# Editing an antibody Fv against bacterial methylmalonyl-CoA mutase

Target, bacterial methylmalonyl-CoA mutase (possibly a single domain): MNSKKKIKVLIAKVGLDGHDRGARVISQMLRDKGMEVVYTGTLQTPHTVVKTAEEEDVDVIGLSFLAGGHITHTKSIIDLLNEKKLDDILIILGGVIPKQDIPILKELGVSEVFRADSGIESIVKHIHDYT

Starting Fv, with heavy (HC) and light (LC) chains each numbered sequentially: VH: DVQLQESGPSLVKPSQTLSLTCSVTGDVSKVRYGSWIRKFPGNRLEYMGYVIPEDMTGYNPSLKSRISITRDTSKNQYYLDLNSVTTEDTATYYCANLRLSYWGQGTLVTVSA VL: DIVLTQSPATLSVTPGNSVSLSCRASQSVHDNLHWYQQKSHESPRLLIKYASELESGIPSRFSGSGSGTDFTLSINSVETEDFGMYFCQQIKRMPKTFGGGTKLEIK

Here is the predicted structure of the unmutated complex.
Amino acid sequence: MNSKKKIKVLIAKVGLDGHDRGARVISQMLRDKGMEVVYTGTLQTPHTVVKTAEEEDVDVIGLSFLAGGHITHTKSIIDLLNEKKLDDILIILGGVIPKQDIPILKELGVSEVFRADSGIESIVKHIHDYT
Amino acid sequence: DVQLQESGPSLVKPSQTLSLTCSVTGDVSKVRYGSWIRKFPGNRLEYMGYVIPEDMTGYNPSLKSRISITRDTSKNQYYLDLNSVTTEDTATYYCANLRLSYWGQGTLVTVSA
Amino acid sequence: DIVLTQSPATLSVTPGNSVSLSCRASQSVHDNLHWYQQKSHESPRLLIKYASELESGIPSRFSGSGSGTDFTLSINSVETEDFGMYFCQQIKRMPKTFGGGTKLEIK
């Protein structure tokens, strides 16, 4: 059965990471592939990410990390989503994430971690397959 | 090349706290963070919870505020405290790494008056 | 909680024959499903991760398939060391529930 629903993606950078060029590029690429994208900007907190995800009724949260904090902030976001019964939202990560941390993130509930060399097509395919 | 071993009492009285230690030896880098799982009589497995970096934890809601999982990285140990036990907490307790790819041998804890 | 129902409860097989074990989830877990083996007096052993990925060191006669709500563990040409309990586990959401198990025994 084919879904005709337009997928809504929240893209966020959490913590003290002010680097947003990649997040803006990914946001535009997802829009070009027919998704609705909310980009929150940098310096978000887990609470503001989850509040926005709830208010915008998103299908996906994409978290971009370049300067660490990925395990701590991701767990905080996942815990908040569970408390609010929003645990059906798909969680994906990108940026510079140590390879050894990927299994930990997946055990926390991250669907997939996309490295810098991942193409937009793999990200789009994953979102469609898991939403 | 990594071993996990549970230790602690095999008999605990109702209303007491069950306290177990998981000791990691060998290639400890493979088990930096961990989980606790228990197996009840009748072969039912229950995931209890985990501890991960910066001592963050996640617990099975069925255990509510009775459970505490902690670690001491200097000793390569994790700990399980389960408060206010009843006979229904009788089970074999396992520690494991976060991915559940390395398991301890298990320790039977009986809760009986 | 996501309930995992394993069937059959017990499966008797002559060594050399192939078997399939079923795990059905009460709601979609996509591919967030692992399979474990537990032999008598041993700890559980991870066999298959993410529905179909064979864990390192596990014999290739084990394979997993499925997604969503229906999952299968297949054992091609069962060997005598394969007898024991088999459990599925979902890891999509906490609590990371296990199925009730299938006992694989000699016919």

All structures and binding effects described here are computed; none has been measured.

## Step 1: HC T57->G

HC T57, in CDR-H2, hydrogen bonds through its backbone to the target's K75. For the glycine variant, the interface is predicted to bind no differently, so the starting design remains the running best.

The bond survives, as it needs no side chain. Elsewhere, HC R32, HC Y33 and LC H34 pick up the target's D101, I71 and E107, respectively, while HC I52 loses the target's L108, to no net effect.

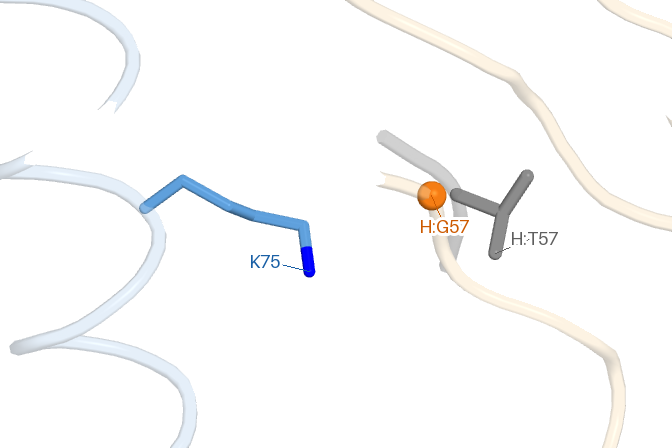
HC T57->G beside the target's K75, with the old side chain in gray, the new residue in orange and the target in blue. These views use one predicted model apiece and draw its polar contacts as dashes; some don't hold up in repeat predictions, and the text doesn't count them.

## Step 2: LC K96->I

LC K96, in CDR-L3, forms a salt bridge with the target's E107 and hydrogen bonds to its backbone. With isoleucine here, the binder is expected to bind far less avidly, and lysine stays.

The variant has no reliably modelled binding mode. Isoleucine offers neither a charge nor a side-chain donor, so it probably strips E107 of a partner that anchors the complex.

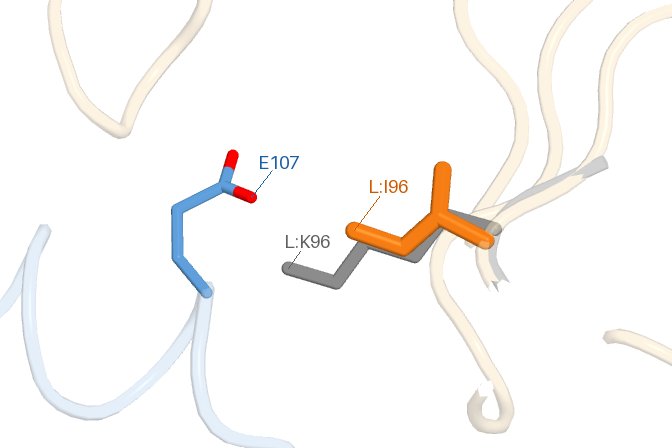
LC K96->I, laid onto the earlier design's pose, with the target's E107.

## Step 3: LC R93->K

LC R93, also in CDR-L3, lies against the target's D87 and forms salt bridges with D87 and D88, in an acidic loop. Following the edit to lysine, the binder is predicted to bind more strongly, and this becomes the running best.

Lysine retains only the bridge to D87, so the contacts do not explain the gain. Its smaller charged tip may simply be easier to accommodate.

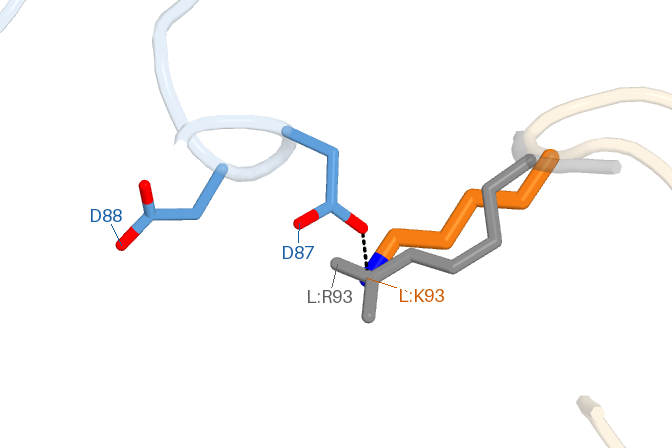
LC R93->K beside the target's D87 and D88.

## Step 4: HC I52->Y

HC I52, in CDR-H2, rests on the target's K75 and L108, which belong to separate helices. Carrying tyrosine here, the modelled complex appears much less stable than the running best, and the edit is dropped.

No dependable pose emerges. A long, rigid ring is probably too much for the space that isoleucine fills.

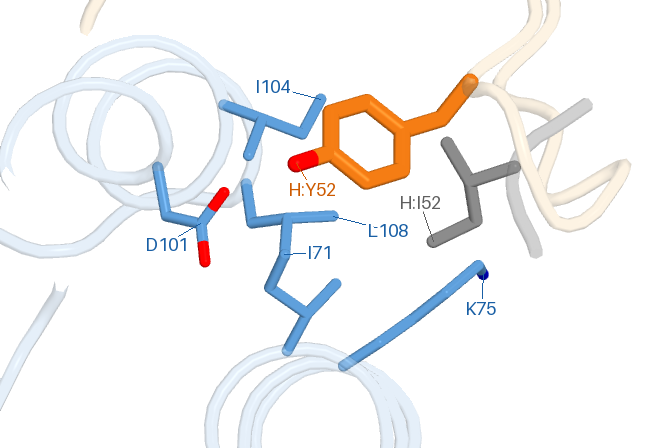
HC I52->Y among the target's I71, K75, D101, I104 and L108.

## Step 5: HC G58->S

HC G58, in CDR-H2, only grazes the target's K75. Upon the edit to serine, the complex is predicted to form about as readily, and glycine is kept.

Serine is just as peripheral to K75, although HC M56 now reaches the target's S76. There seems to be room for a small side chain, but little for it to do.

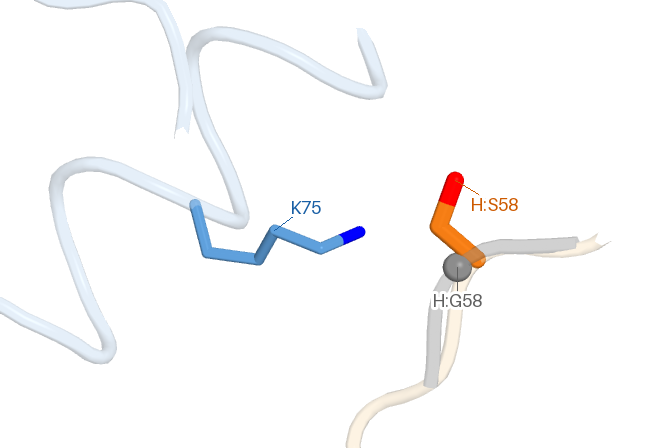
HC G58->S near the target's K75.

## Step 6: HC I52->L

Here the isoleucine against the target's K75 and L108 is exchanged for its isomer. The predicted interaction with the target suffers, and the running best keeps isoleucine.

Leucine touches the same residues, so the contacts alone give no reason. Taken with the tyrosine result, this suggests that shape matters: branching at the beta carbon may fit the surface better or hold the loop steadier.

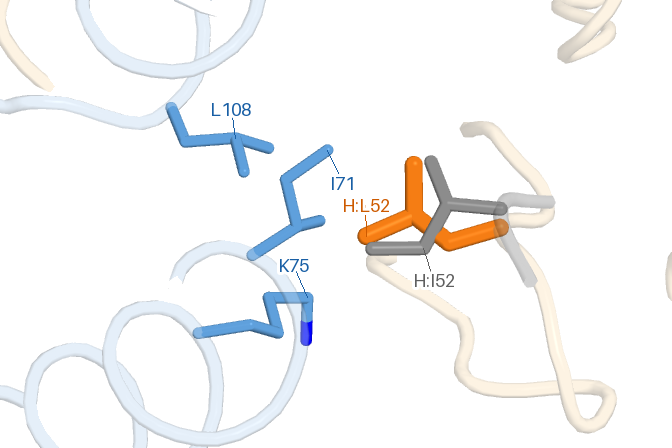
HC I52->L with the target's I71, K75 and L108.

## Step 7: HC Y50->R

HC Y50, in CDR-H2, also leans on the target's K75 and L108. For the arginine variant, the computed interface binds far worse, and the edit is discarded.

The model cannot place this variant with confidence. Arginine removes a broad aromatic face and brings positive charge toward a lysine and a leucine, both likely to be poor neighbours for it.

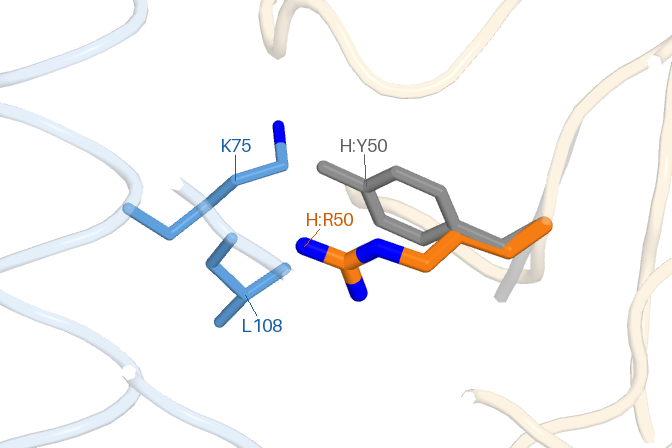
HC Y50->R, laid onto the earlier design's pose, with the target's K75 and L108.

## Step 8: HC P53->E

HC P53, in CDR-H2, just brushes the target's T72. With glutamate here, the binder may well bind more avidly, by prediction. The edit joins LC R93->K in the running best.

Glutamate settles against the target's I71 and T72. In addition, HC R32 meets the target's I104, HC M56 reaches its S76, and LC K93 gains a salt bridge to its D88. The glutamate makes no salt bridge itself, so the benefit plausibly comes from its reach, or from a loop that seats better without proline.

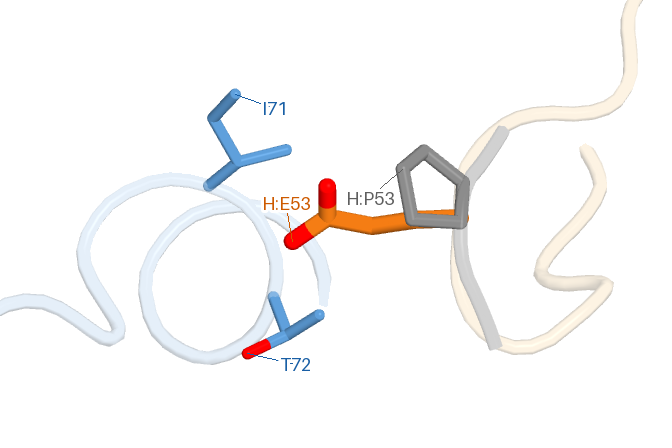
HC P53->E beside the target's I71 and T72.

## Step 9: LC I91->Q

LC I91, in CDR-L3, sits against the target's E107. Following the edit to glutamine, the binder is predicted to bind much more weakly, so isoleucine remains.

Glutamine does hydrogen bond to E107, but LC H34 loses a hydrogen bond to that residue, and LC K96 loses its bond to the E107 backbone. The new polar group probably disrupts an arrangement that the nonpolar isoleucine supports.

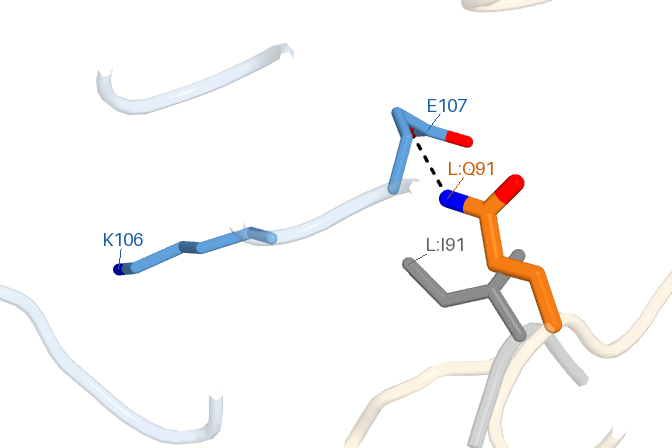
LC I91->Q with the target's K106 and E107.

## Step 10: LC S52->N

LC S52, in CDR-L2, has no consistent contact with the target. Carrying asparagine here, the modelled complex appears about as stable as the running best, which is left unchanged.

Asparagine finds no partner either. Swapping small polar residues outside the interface would be expected to matter little.

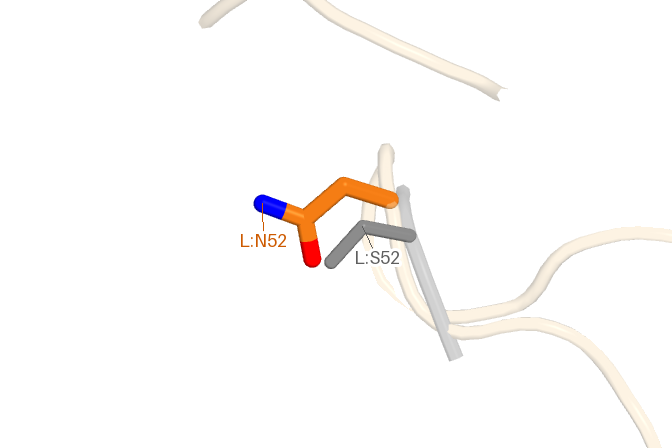
LC S52->N, with no target residue close enough to be drawn.

## Step 11: LC K92->R

LC K92, in CDR-L3, formed a salt bridge with the target's D88 in the starting design, but has no lasting contact in the running best. Upon the edit to arginine, the complex is predicted to form more readily. It is carried forward alongside LC R93->K and HC P53->E.

Arginine hydrogen bonds to the backbone of the target's D87 and D88, and LC K93 now packs against D87. A guanidinium group can span neighbouring carbonyls more easily than a lysine amine, which likely accounts for the gain.

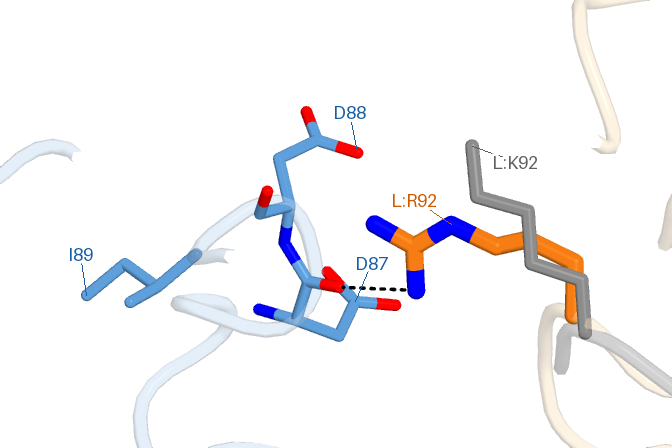
LC K92->R beside the target's D87, D88 and I89.

## Step 12: HC G58->R

The glycine at the fringe of the target's K75 now becomes arginine. The predicted interaction with the target suffers badly, and the edit is not kept.

The loss comes despite a new salt bridge to the target's D79. Bulk and positive charge so near K75 may cost more than an ion pair returns.

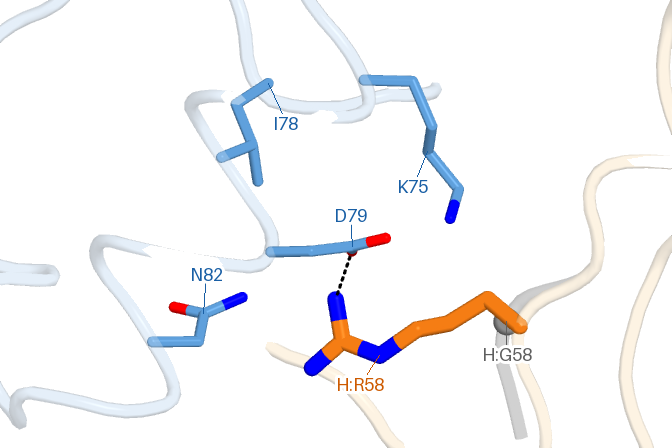
HC G58->R with the target's K75, I78, D79 and N82.

## Step 13: HC G58->L

The same glycine, in marginal contact with the target's K75, is replaced by leucine. For this variant, the interface is predicted to bind worse, so glycine stays.

Leucine still only skims K75, adding bulk without useful packing. Since serine is tolerated and both larger residues are penalized, size seems to be the constraint, with arginine's charge perhaps compounding it.

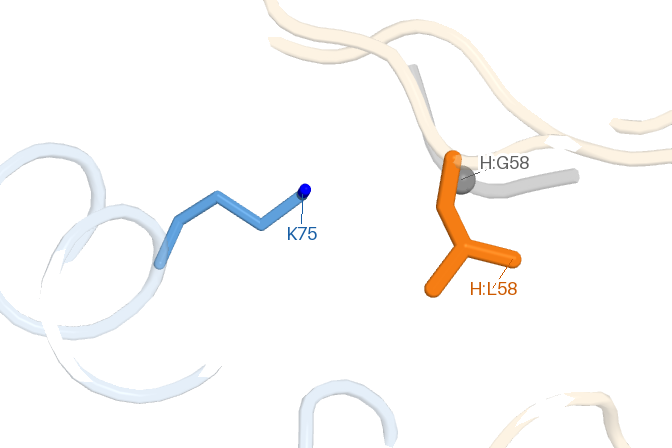
HC G58->L near the target's K75.

## Step 14: LC D31->W

LC D31, in CDR-L1, hydrogen bonds to the target's Y130. With tryptophan here, the binder is expected to bind less avidly, and the running best stands.

The indole lies against Y130, but the hydrogen bond is gone. Packing from such a large, rigid group apparently does not make up the difference.

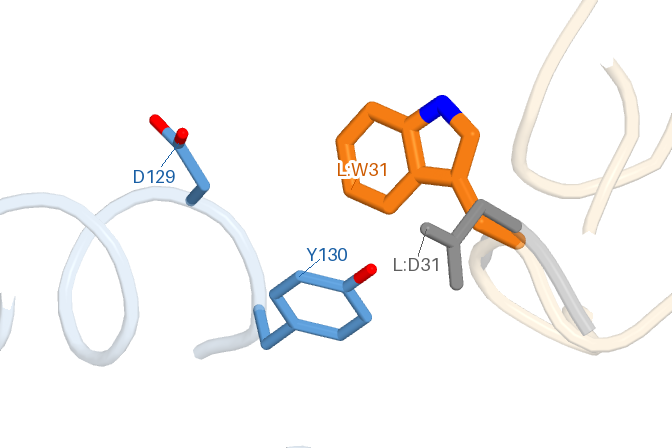
LC D31->W with the target's D129 and Y130.

## Step 15: LC D31->M

The aspartate bonded to the target's Y130 is next exchanged for methionine. Following this edit, the binder is predicted to bind about as strongly as before, and aspartate is retained.

Methionine also trades the hydrogen bond for packing on Y130, while LC R92 loses its bond to the backbone of the target's D87. The aspartate's bond therefore looks replaceable, and tryptophan's trouble more likely lies in its size or rigidity.

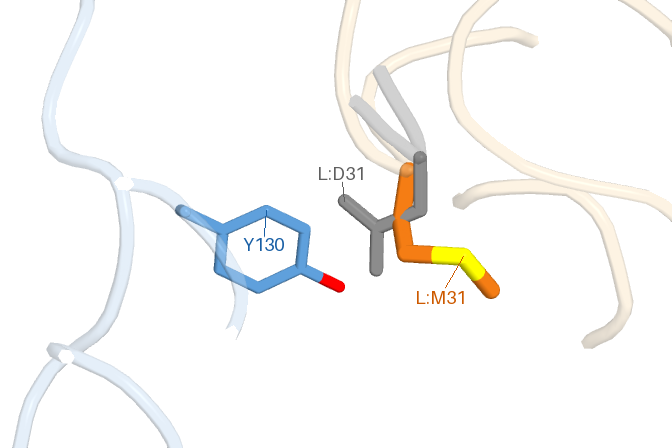
LC D31->M beside the target's Y130.

## Step 16: HC Y50->N

The tyrosine lying on the target's K75 and L108 is shortened to asparagine. Carrying this edit, the modelled complex appears less stable than the running best, so tyrosine is kept.

Asparagine makes no stable contact with the target. Losing the ring's packing seems costly in itself, and the heavier penalty for arginine may reflect its unwelcome charge.

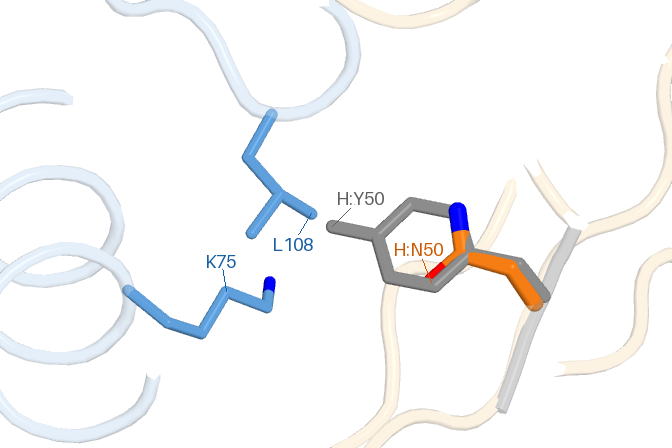
HC Y50->N with the target's K75 and L108.

## Step 17: HC R99->K

HC R99, in CDR-H3, packs against the target's P103. Upon the edit to lysine, the complex is predicted to form less readily, and arginine stays.

Lysine keeps both the charge and the contact, leaving the loss without a clear explanation. The flat guanidinium may cover the proline ring better.

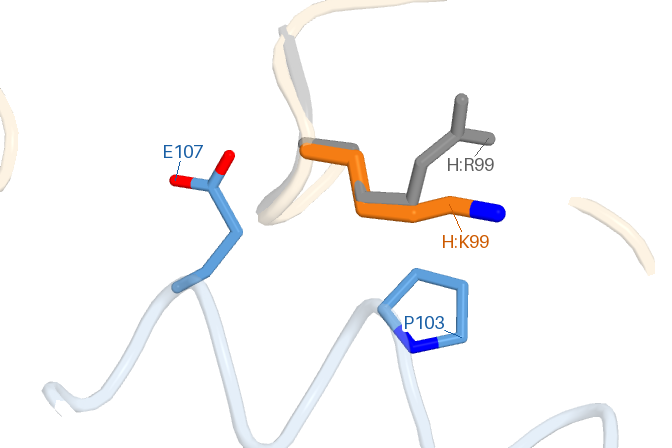
HC R99->K with the target's P103 and E107.

## The final design

The best design overall carries HC P53->E, LC K92->R and LC R93->K. It is predicted to bind far better than the starting Fv, through a confidently modelled interface.

Final sequence: VH: DVQLQESGPSLVKPSQTLSLTCSVTGDVSKVRYGSWIRKFPGNRLEYMGYVIEEDMTGYNPSLKSRISITRDTSKNQYYLDLNSVTTEDTATYYCANLRLSYWGQGTLVTVSA VL: DIVLTQSPATLSVTPGNSVSLSCRASQSVHDNLHWYQQKSHESPRLLIKYASELESGIPSRFSGSGSGTDFTLSINSVETEDFGMYFCQQIRKMPKTFGGGTKLEIK

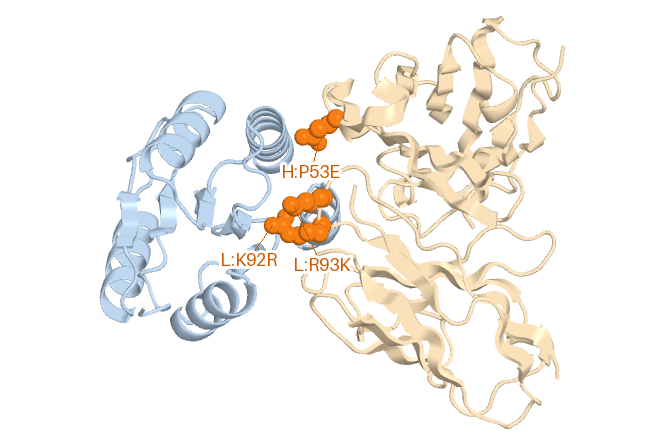
The whole final complex, with the target in pale blue, the binder in pale orange and the side chains that differ from the start as orange spheres.

## What this target wants from a binder

On the helical surface around the target's K75 and L108, the predictions favor closely fitted packing, with an aromatic ring at HC 50 and isoleucine at HC 52. HC 57 contributes through its backbone, and HC 58 is best kept small. Glutamate is preferred to proline at HC 53, where it meets the target's I71 and T72.

At the target's E107, they favor the charge and hydrogen bonding of LC K96 alongside a nonpolar LC I91. The target's D87 and D88 suit arginine at LC 92, for the backbone, and lysine at LC 93, for the charge. Against the target's P103, arginine is preferred at HC 99, so these two basic residues are not interchangeable. The target's Y130 accepts either aspartate or methionine at LC 31.

The predictions argue against removing the charge at LC 96, putting arginine near the target's K75, and adding bulk at HC 52, HC 58 or, as tryptophan, LC 31. They also caution against valuing a new polar contact in isolation: LC Q91 and HC R58 each make one, and both are predicted to weaken binding greatly.